Designing a nanobody against an ESX-1 secretion-associated protein

The target is an ESX-1 secretion-associated protein from Pseudonocardiaceae: MESDPHVGLARIADVTPRTSAELVSALTRLARMADEWSDVVRGLQEPTRRLVGSAAAASVSMAARRAEEAFLELEMTLGDAQAARRSLPLATPKGEDRRPVV

The starting binder is a nanobody, numbered sequentially along its chain: EVQLVESGGGLVQAGGSLRLSCAASGFTASNYTNYWYRQAPGKEREWVAAIKSNGIAFYADSVKGRFTISRDNSKNTVYLQMNSLKPEDTAVYYCNVRAILPDGTFLGYWGQGTQVTVSS

Here is the predicted structure of the unmutated complex.
Amino acid sequence: MESDPHVGLARIADVTPRTSAELVSALTRLARMADEWSDVVRGLQEPTRRLVGSAAAASVSMAARRAEEAFLELEMTLGDAQAARRSLPLATPKGEDRRPVV
Amino acid sequence: EVQLVESGGGLVQAGGSLRLSCAASGFTASNYTNYWYRQAPGKEREWVAAIKSNGIAFYADSVKGRFTISRDNSKNTVYLQMNSLKPEDTAVYYCNVRAILPDGTFLGYWGQGTQVTVSS
């Protein structure tokens, strides 16, 4: 991951999580950034096609797709990290003696 | 309250099809990523498919080309169309939703599961 002067990334890069809660927080912020980043990139596809050309626009679309995939992987990781924080099997997110209920 | 209720499981011959449904209540499913997982006896739970809030779908390699995830926003329901079923698809199928709330809170909810059994 490249270092970026963006404040959100700098804050995450400066701190190594010590607890599951800190890790969940860091991964949540990264997932949100990936999702937001992918939306911005996807929004540039049509301007790129118009001003540069179809091959460049296809590259922009691919970049957006890969960022969307990164978001998905981070969300899956969040589920695993949340289960580890609660010290429960992956199927029981709230630590109740029943199936998950909010 | 948040609930996810799976349905549509059953016994089917190899090569057959089933459509699973995951009816959501207490939240708008299309605002979040919706997942299907499955767990066969004696195996770890594995991810099967996902559909993001923007409608883009993703699949595990073992099911690509055979399974399709979709949703009907008017019914707040997510589907898994399973075609060309194989005995190794036999498992309890779970739907799952993950939410990152505006305040940064991450929440995850699971359904109770529906059994799919594929006979040779």
């Amino acid at each position: 991951m490249e270092s970026d002067p963006h404040v959100g990334l700098a804050r995450i890069a400066d701190v190594t999580p010590r607890t599951s809660a800190e890790l969940v927080s860091a991964l949540t912020r990264l997932a949100r950034m990936a999702d937001e980043w992918s939306d911005v990139v996807r929004g540039l596809q049509e301007p790129t096609r118009r001003l540069v050309g179809s091959a460049a626009a296809a590259s922009v679309s691919m970049a957006a797709r890969r960022a969307e995939e990164a978001f998905l992987e981070l969300e899956m990781t969040l589920g695993d990290a949340q289960a580890a924080r609660r010290s429960l099997p992956l199927a029981t997110p709230k630590g109740e003696d029943r199936r998950p209920v909010v | 309250e948040v609930q996810l209720v799976e349905s549509g499981g059953g016994l089917v011959q190899a090569g057959g099809s089933l459509r699973l449904s995951c009816a959501a209540s207490g939240f708008t499913a299309s605002n979040y990523t919706n997942y299907w997982y499955r767990q066969a006896p004696g195996k770890e739970r594995e991810w099967v498919a996902a559909i993001k809030s923007n409608g883009i779908a993703f699949y595990a390699d073992s099911v690509k080309g055979r399974f399709t995830i979709s949703r009907d926003n008017s019914k707040n329901t997510v589907y898994l169309q399973m075609n060309s079923l194989k005995p190794e698809d036999t498992a309890v199928y779970y739907c799952n939703v993950r939410a990152i709330l505006p305040d940064g809170t991450f929440l995850g909810y699971w359904g109770q599961g529906t059994q799919v059994t594929v006979s040779s």

Nothing here has been measured; every structure and every effect on binding is a computed prediction.

1. What does Y35D+I56S do to the starting binder, our template? Predicted affinity stays about the same, so the template stands. The model cannot place the template reliably on the target, leaving no old contacts to compare. In the mutant, D35 in CDR1 finds no steady partner, and S56 in CDR2 only grazes the target's R42 and E68. Neither small polar side chain offers much of an anchor.

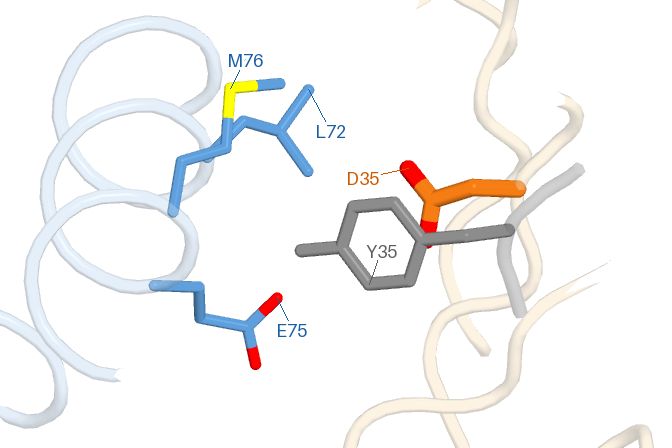
Y35D beside target residues L72, E75 and M76, with the old side chain in gray, the new one in orange and the target's residues in blue. Only one of the repeated predictions is pictured each time, with dashes for its possible hydrogen bonds; a bond that most other predictions lack is treated as absent in the text.

2. How does the binder take K52R+I100D? It is less likely to bind, by the model, and both edits are dropped. The CDR2 edit keeps a positive charge, while the CDR3 edit replaces a hydrocarbon with an acid, which would be costly to bury. But neither design has a dependable pose, and the two effects cannot be separated.

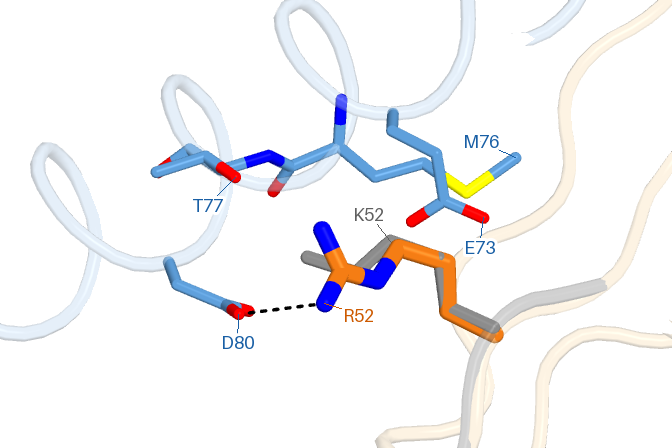
K52R near target residues E73, M76, T77 and D80, with the old binder laid onto the new pose.

3. What comes of F58Y, which adds a hydroxyl to a ring in CDR2? Predicted affinity hardly moves, and the template keeps F58. Tyrosine preserves the flat aromatic surface and can also form a hydrogen bond, but the binder's placement is uncertain with either residue, so no partner can be named.

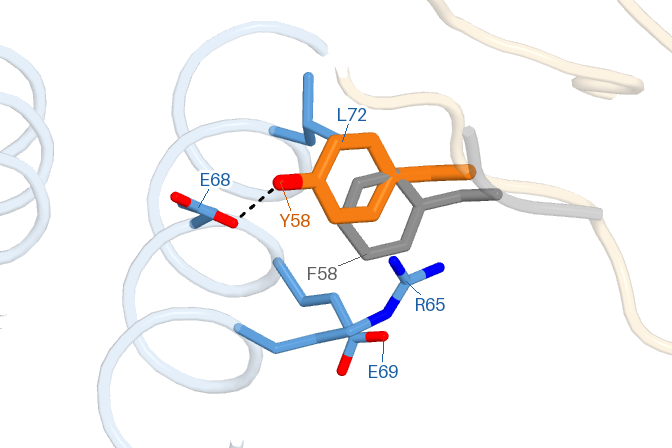
F58Y with target residues R65, E68, E69 and L72.

4. Does P102L in CDR3 make a difference? By the model, binding is about as likely as before, and proline stays. Leucine should free the backbone and add hydrophobic surface, yet the binder still has no well-defined position on the target.

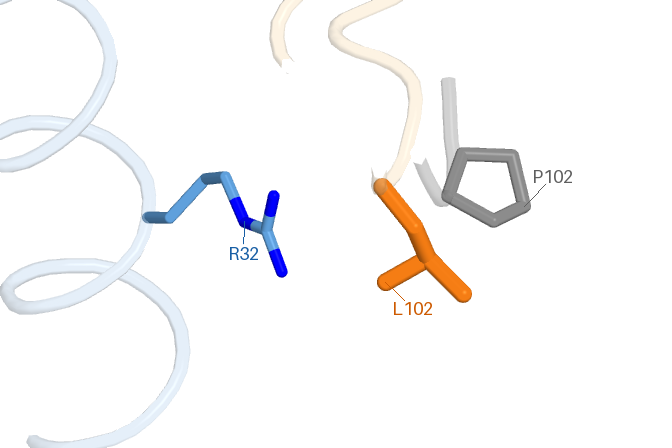
P102L and the target's R32.

5. What about F58E+I100N, which makes one CDR2 and one CDR3 side chain polar? Predicted affinity decreases, and the template is unchanged. There are no trustworthy contacts before or after. Giving up two hydrophobic groups may leave the binder less surface to bury, although either edit could account for the loss.

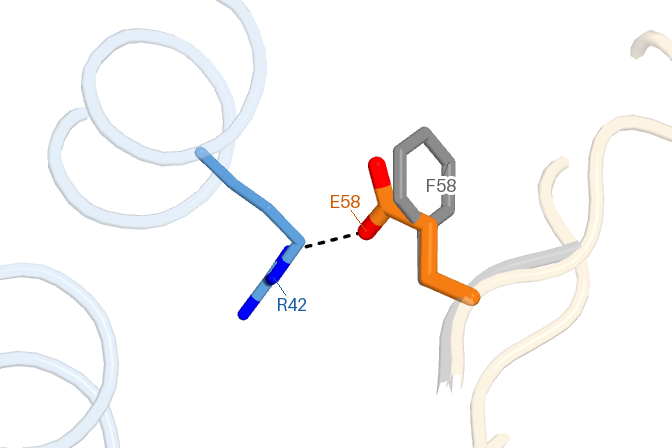
F58E near the target's R42, with the old binder laid onto the new pose.

6. Where does Y35K+L107V lead? The mutant is less likely to bind, by the model, and is set aside. A flexible cation replaces the CDR1 ring, and a CDR3 side chain gets shorter. With both poses unresolved, contacts cannot tell us which change matters.

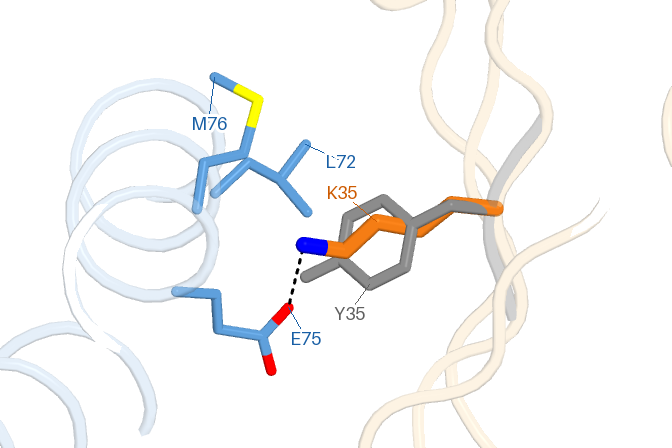
Y35K with target residues L72, E75 and M76, the old binder laid onto the new pose.

7. And if CDR3 is trimmed by L101V alone? Predicted affinity is essentially level, so the template retains leucine. Valine is still hydrophobic, though shorter and branched closer to the backbone. Neither version docks convincingly, so this says little about what the position needs.

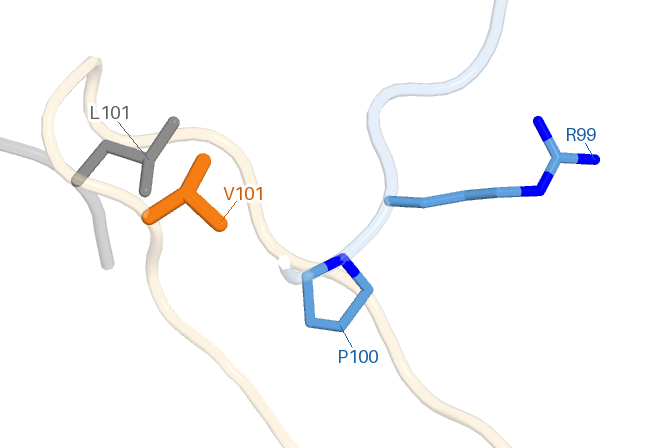
L101V beside target residues R99 and P100.

8. How does T33G+I100M fare? Predicted affinity falls, and neither edit is kept. Glycine removes a CDR1 side chain and loosens the backbone, while methionine replaces a branched CDR3 hydrophobe with a more flexible one. Extra mobility could be the cost, but there is no reliable pose on either side to support that reading.

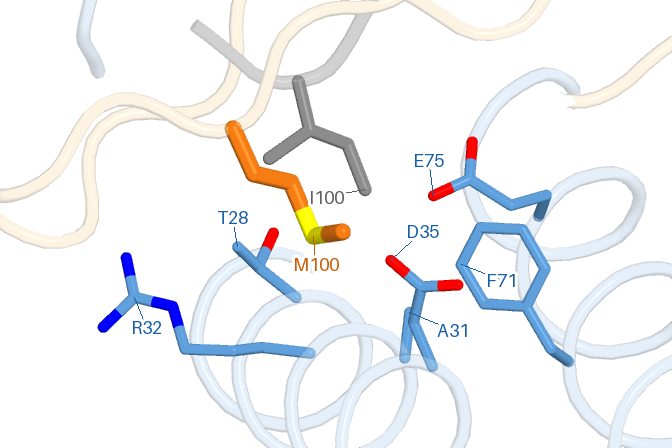
I100M among target residues T28, A31, R32, D35, F71 and E75.

9. What happens when G104D puts an acid into CDR3? Predicted affinity increases, and this mutant becomes the template. With glycine the binder had no settled placement; now it has one, and D104 forms a salt bridge with R32 on a target helix. Aspartate's carboxylate complements the arginine's positive charge, and replacing glycine also restricts the backbone. Both may help hold the loop in place. Since this is the only edit, the gain belongs to it.

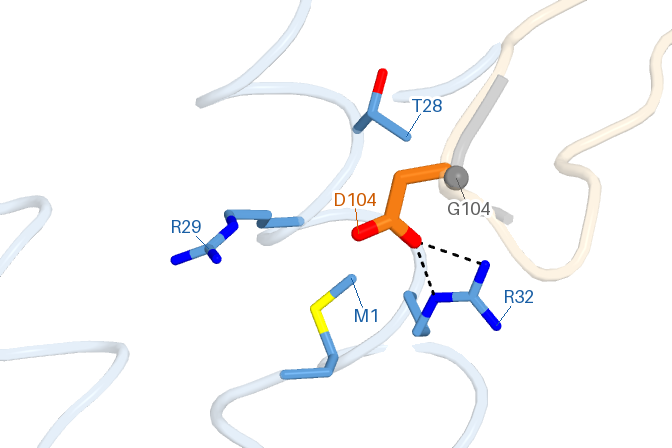
G104D with target residues M1, T28, R29 and R32.

10. Does the single carbon removed by I100V matter? The binder becomes less likely to bind, by the model, so isoleucine stays. In the template, I100 of CDR3 rests against the target's T28; with valine, the pose is no longer dependable. The shorter side chain may fail to fill that space. Aspartate, asparagine and methionine here also appeared in mutants predicted to be weaker, though always with a second edit. Together they suggest a need for isoleucine's particular size and shape, beyond hydrophobicity alone.

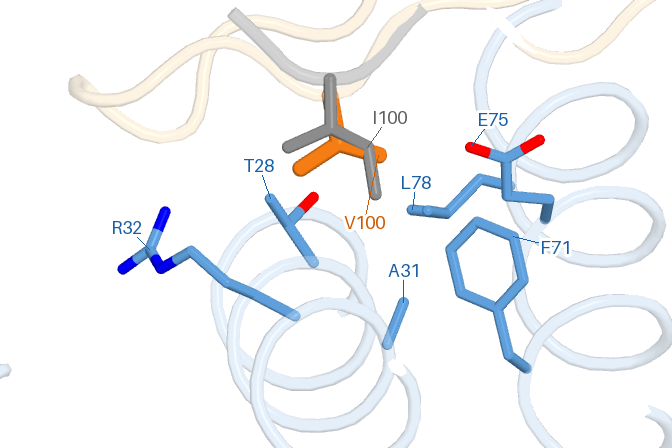
I100V among target residues T28, A31, R32, F71, E75 and L78.

11. What does Y35K do by itself on the present template? Predicted affinity decreases sharply, and the edit is rejected. The binder's Y35 lies against the target's L72 and M76 and hydrogen-bonds to its E75. With lysine, the model can no longer place the binder reliably. Lysine might seem a natural partner for E75, but it lacks the broad ring that covers the two hydrophobic residues, which probably matters more. Aspartate here made little difference in the first mutant, but that template had no defined interface to lose.

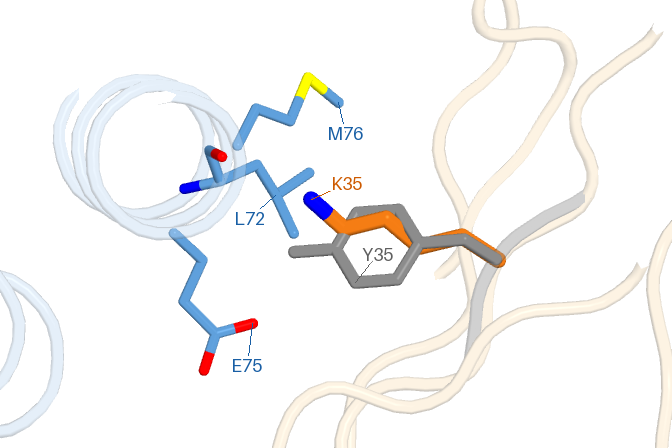
Y35K beside target residues L72, E75 and M76, with the mutant laid onto the template's pose.

12. What is the effect of A50M+Y109R? By the model, the mutant is far less likely to bind, and the template stands. A50 in CDR2 sits against the target's L72, whereas Y109 in CDR3 has no lasting target contact. After the edits there is no credible pose. Methionine may be too large for a spot where a methyl group already reaches the target, but Y109R could also disturb the loop, so crowding is only one explanation.

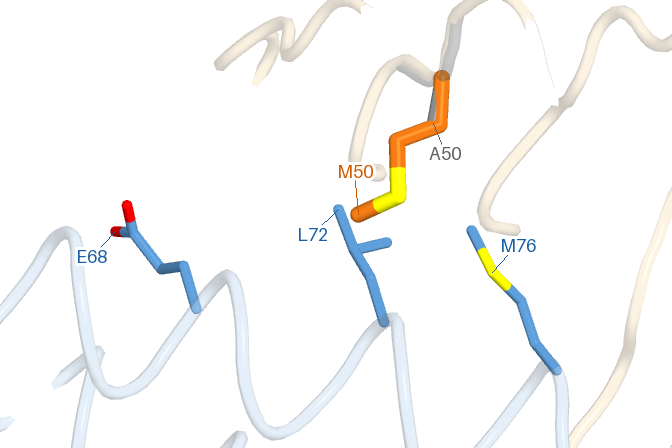
A50M near target residues E68, L72 and M76, with the mutant laid onto the template's pose.

13. How does K52R+L101Y compare with the template? Predicted affinity decreases, and both edits are discarded. The binder's K52 forms a salt bridge with the target's D35 and lies along E68 and F71; arginine keeps all this and adds a salt bridge to E68. In CDR3, the backbone of L101 hydrogen-bonds to the target's R32, but Y101 lacks that bond and instead leans on R99, near the target's C-terminus. The binder shifts, bringing its Y35 against the target's E75 and letting its R98 hydrogen-bond to the E75 backbone. New contacts, then, do not guarantee a better prediction. The lost bond to R32 may outweigh them, though neither edit is tested alone.

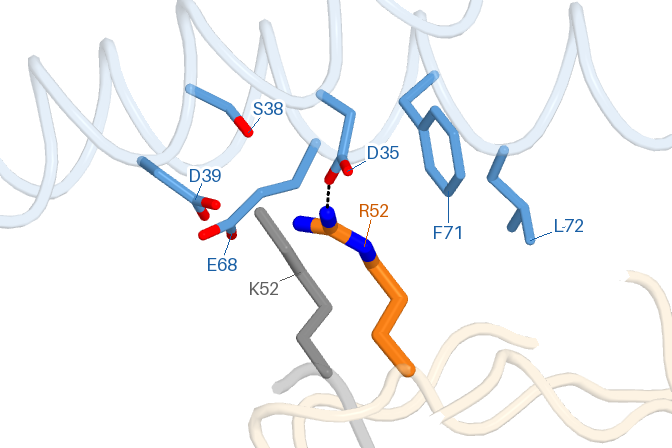
K52R with target residues D35, S38, D39, E68, F71 and L72.

14. What follows from I56Y+G108D? The binder is more likely to bind, by the model, and both edits enter the template. In CDR2, I56 simply rested on the target's R42; tyrosine keeps that contact and adds a hydrogen bond. A ring with a polar tip suits arginine, which offers both a flat face and hydrogen-bond donors. In CDR3, G108 had no steady partner, and D108 just brushes the target's G79 and R86. The pose also adjusts: binder Y37 meets target M76, binder K52 meets L72, and binder I100 leaves T28 for L78. Y56 has the clearer chemical rationale, but the gain belongs to the pair.

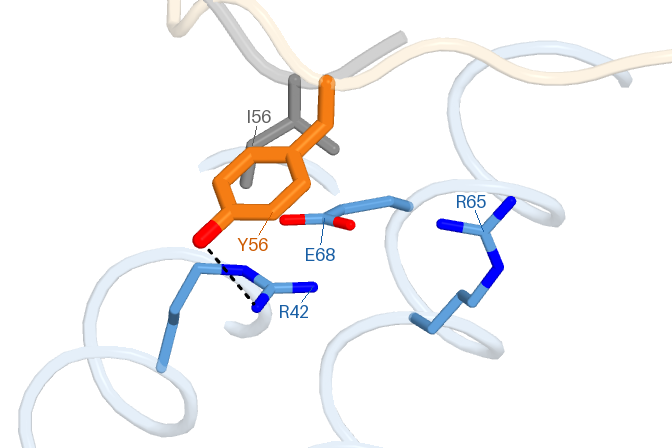
I56Y with target residues R42, R65 and E68.

15. What if R98S swaps a long cation in CDR3 for a small polar residue? Predicted affinity is little changed, and the template keeps arginine. Both side chains lie against the target's E75, although the binder moves and its F106 loses touch with the target's Q82. Even beside a glutamate, a positive charge at this position appears dispensable.

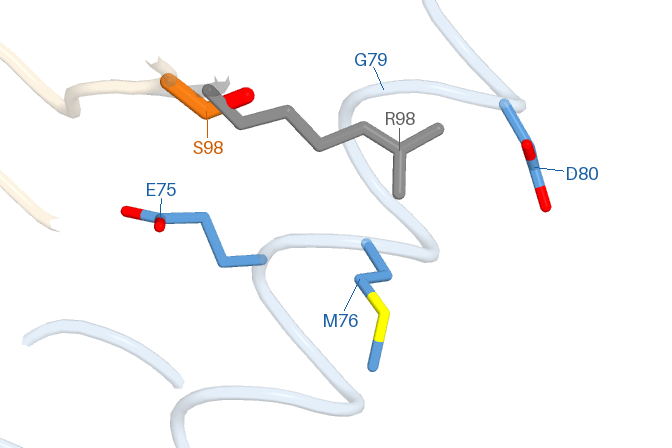
R98S beside target residues E75, M76, G79 and D80.

16. What does A29P+R98K bring? Predicted affinity increases, and the template takes both edits. In CDR3, K98 keeps arginine's contact with the target's E75 and also packs against M76. Given the neutral result with serine, the fit of lysine's slender hydrocarbon chain is a likelier benefit than its charge. Position 29 in CDR1 has no steady target contact as alanine or proline, though proline might help by stiffening the loop. The two contributions cannot be told apart.

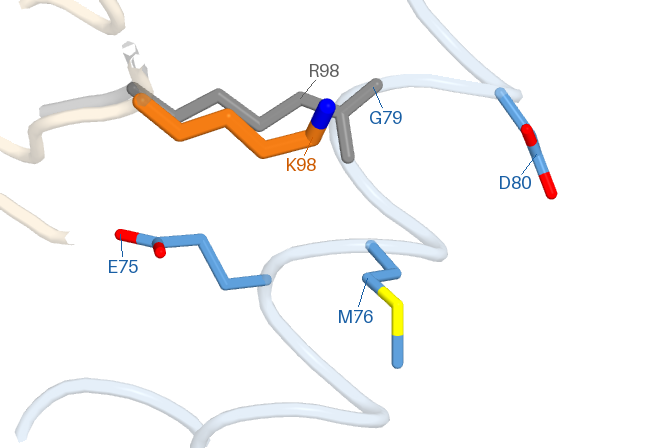
R98K beside target residues E75, M76, G79 and D80.

The best design overall carries A29P+I56Y+R98K+G104D+G108D. By the model it is far more likely to bind than the starting nanobody, and its interface is predicted with confidence.

Its sequence is: EVQLVESGGGLVQAGGSLRLSCAASGFTPSNYTNYWYRQAPGKEREWVAAIKSNGYAFYADSVKGRFTISRDNSKNTVYLQMNSLKPEDTAVYYCNVKAILPDDTFLDYWGQGTQVTVSS

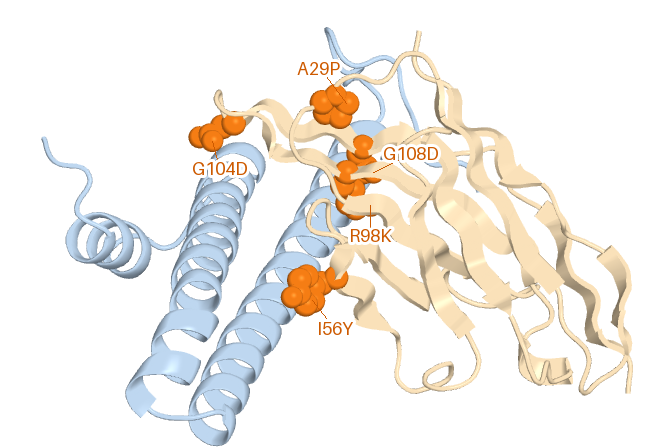
The whole final complex, with the target in pale blue, the binder in pale orange and the side chains that differ from the start as orange spheres.

For this helical site, the predictions favor a binder that covers the target's L72 and M76 with nonpolar surface and meets the surrounding charges with matching groups. At the center, they favor tyrosine at binder position 35, covering both residues while hydrogen-bonding to E75. The binder's small A50 lies on L72, and its framework aromatics Y37 and W47 join K98 on M76.

In CDR3, the clearest predicted gain comes from an acid at 104 paired with the target's R32, which also bonds to the backbone of the binder's L101. Isoleucine at 100 packs against the target's R32 and L78, and the ring of F106 spans its E75, L78, G79 and Q82. In CDR2, the favored design pairs a cation, K52, with the target's D35 and sets Y56 against its R42. The aromatic F58 lies across the target's R65, E68, E69 and L72, with the backbone of A57 bonded to R65. These roles rest partly on modelled contacts alone, since several of these residues are never varied singly.

The predictions most clearly disfavor lysine in place of the binder's Y35 and valine in place of its I100. More tentatively, because the evidence comes from paired edits, they argue against extra bulk at binder position 50 and against changes that cost CDR3 its backbone bond to the target's R32.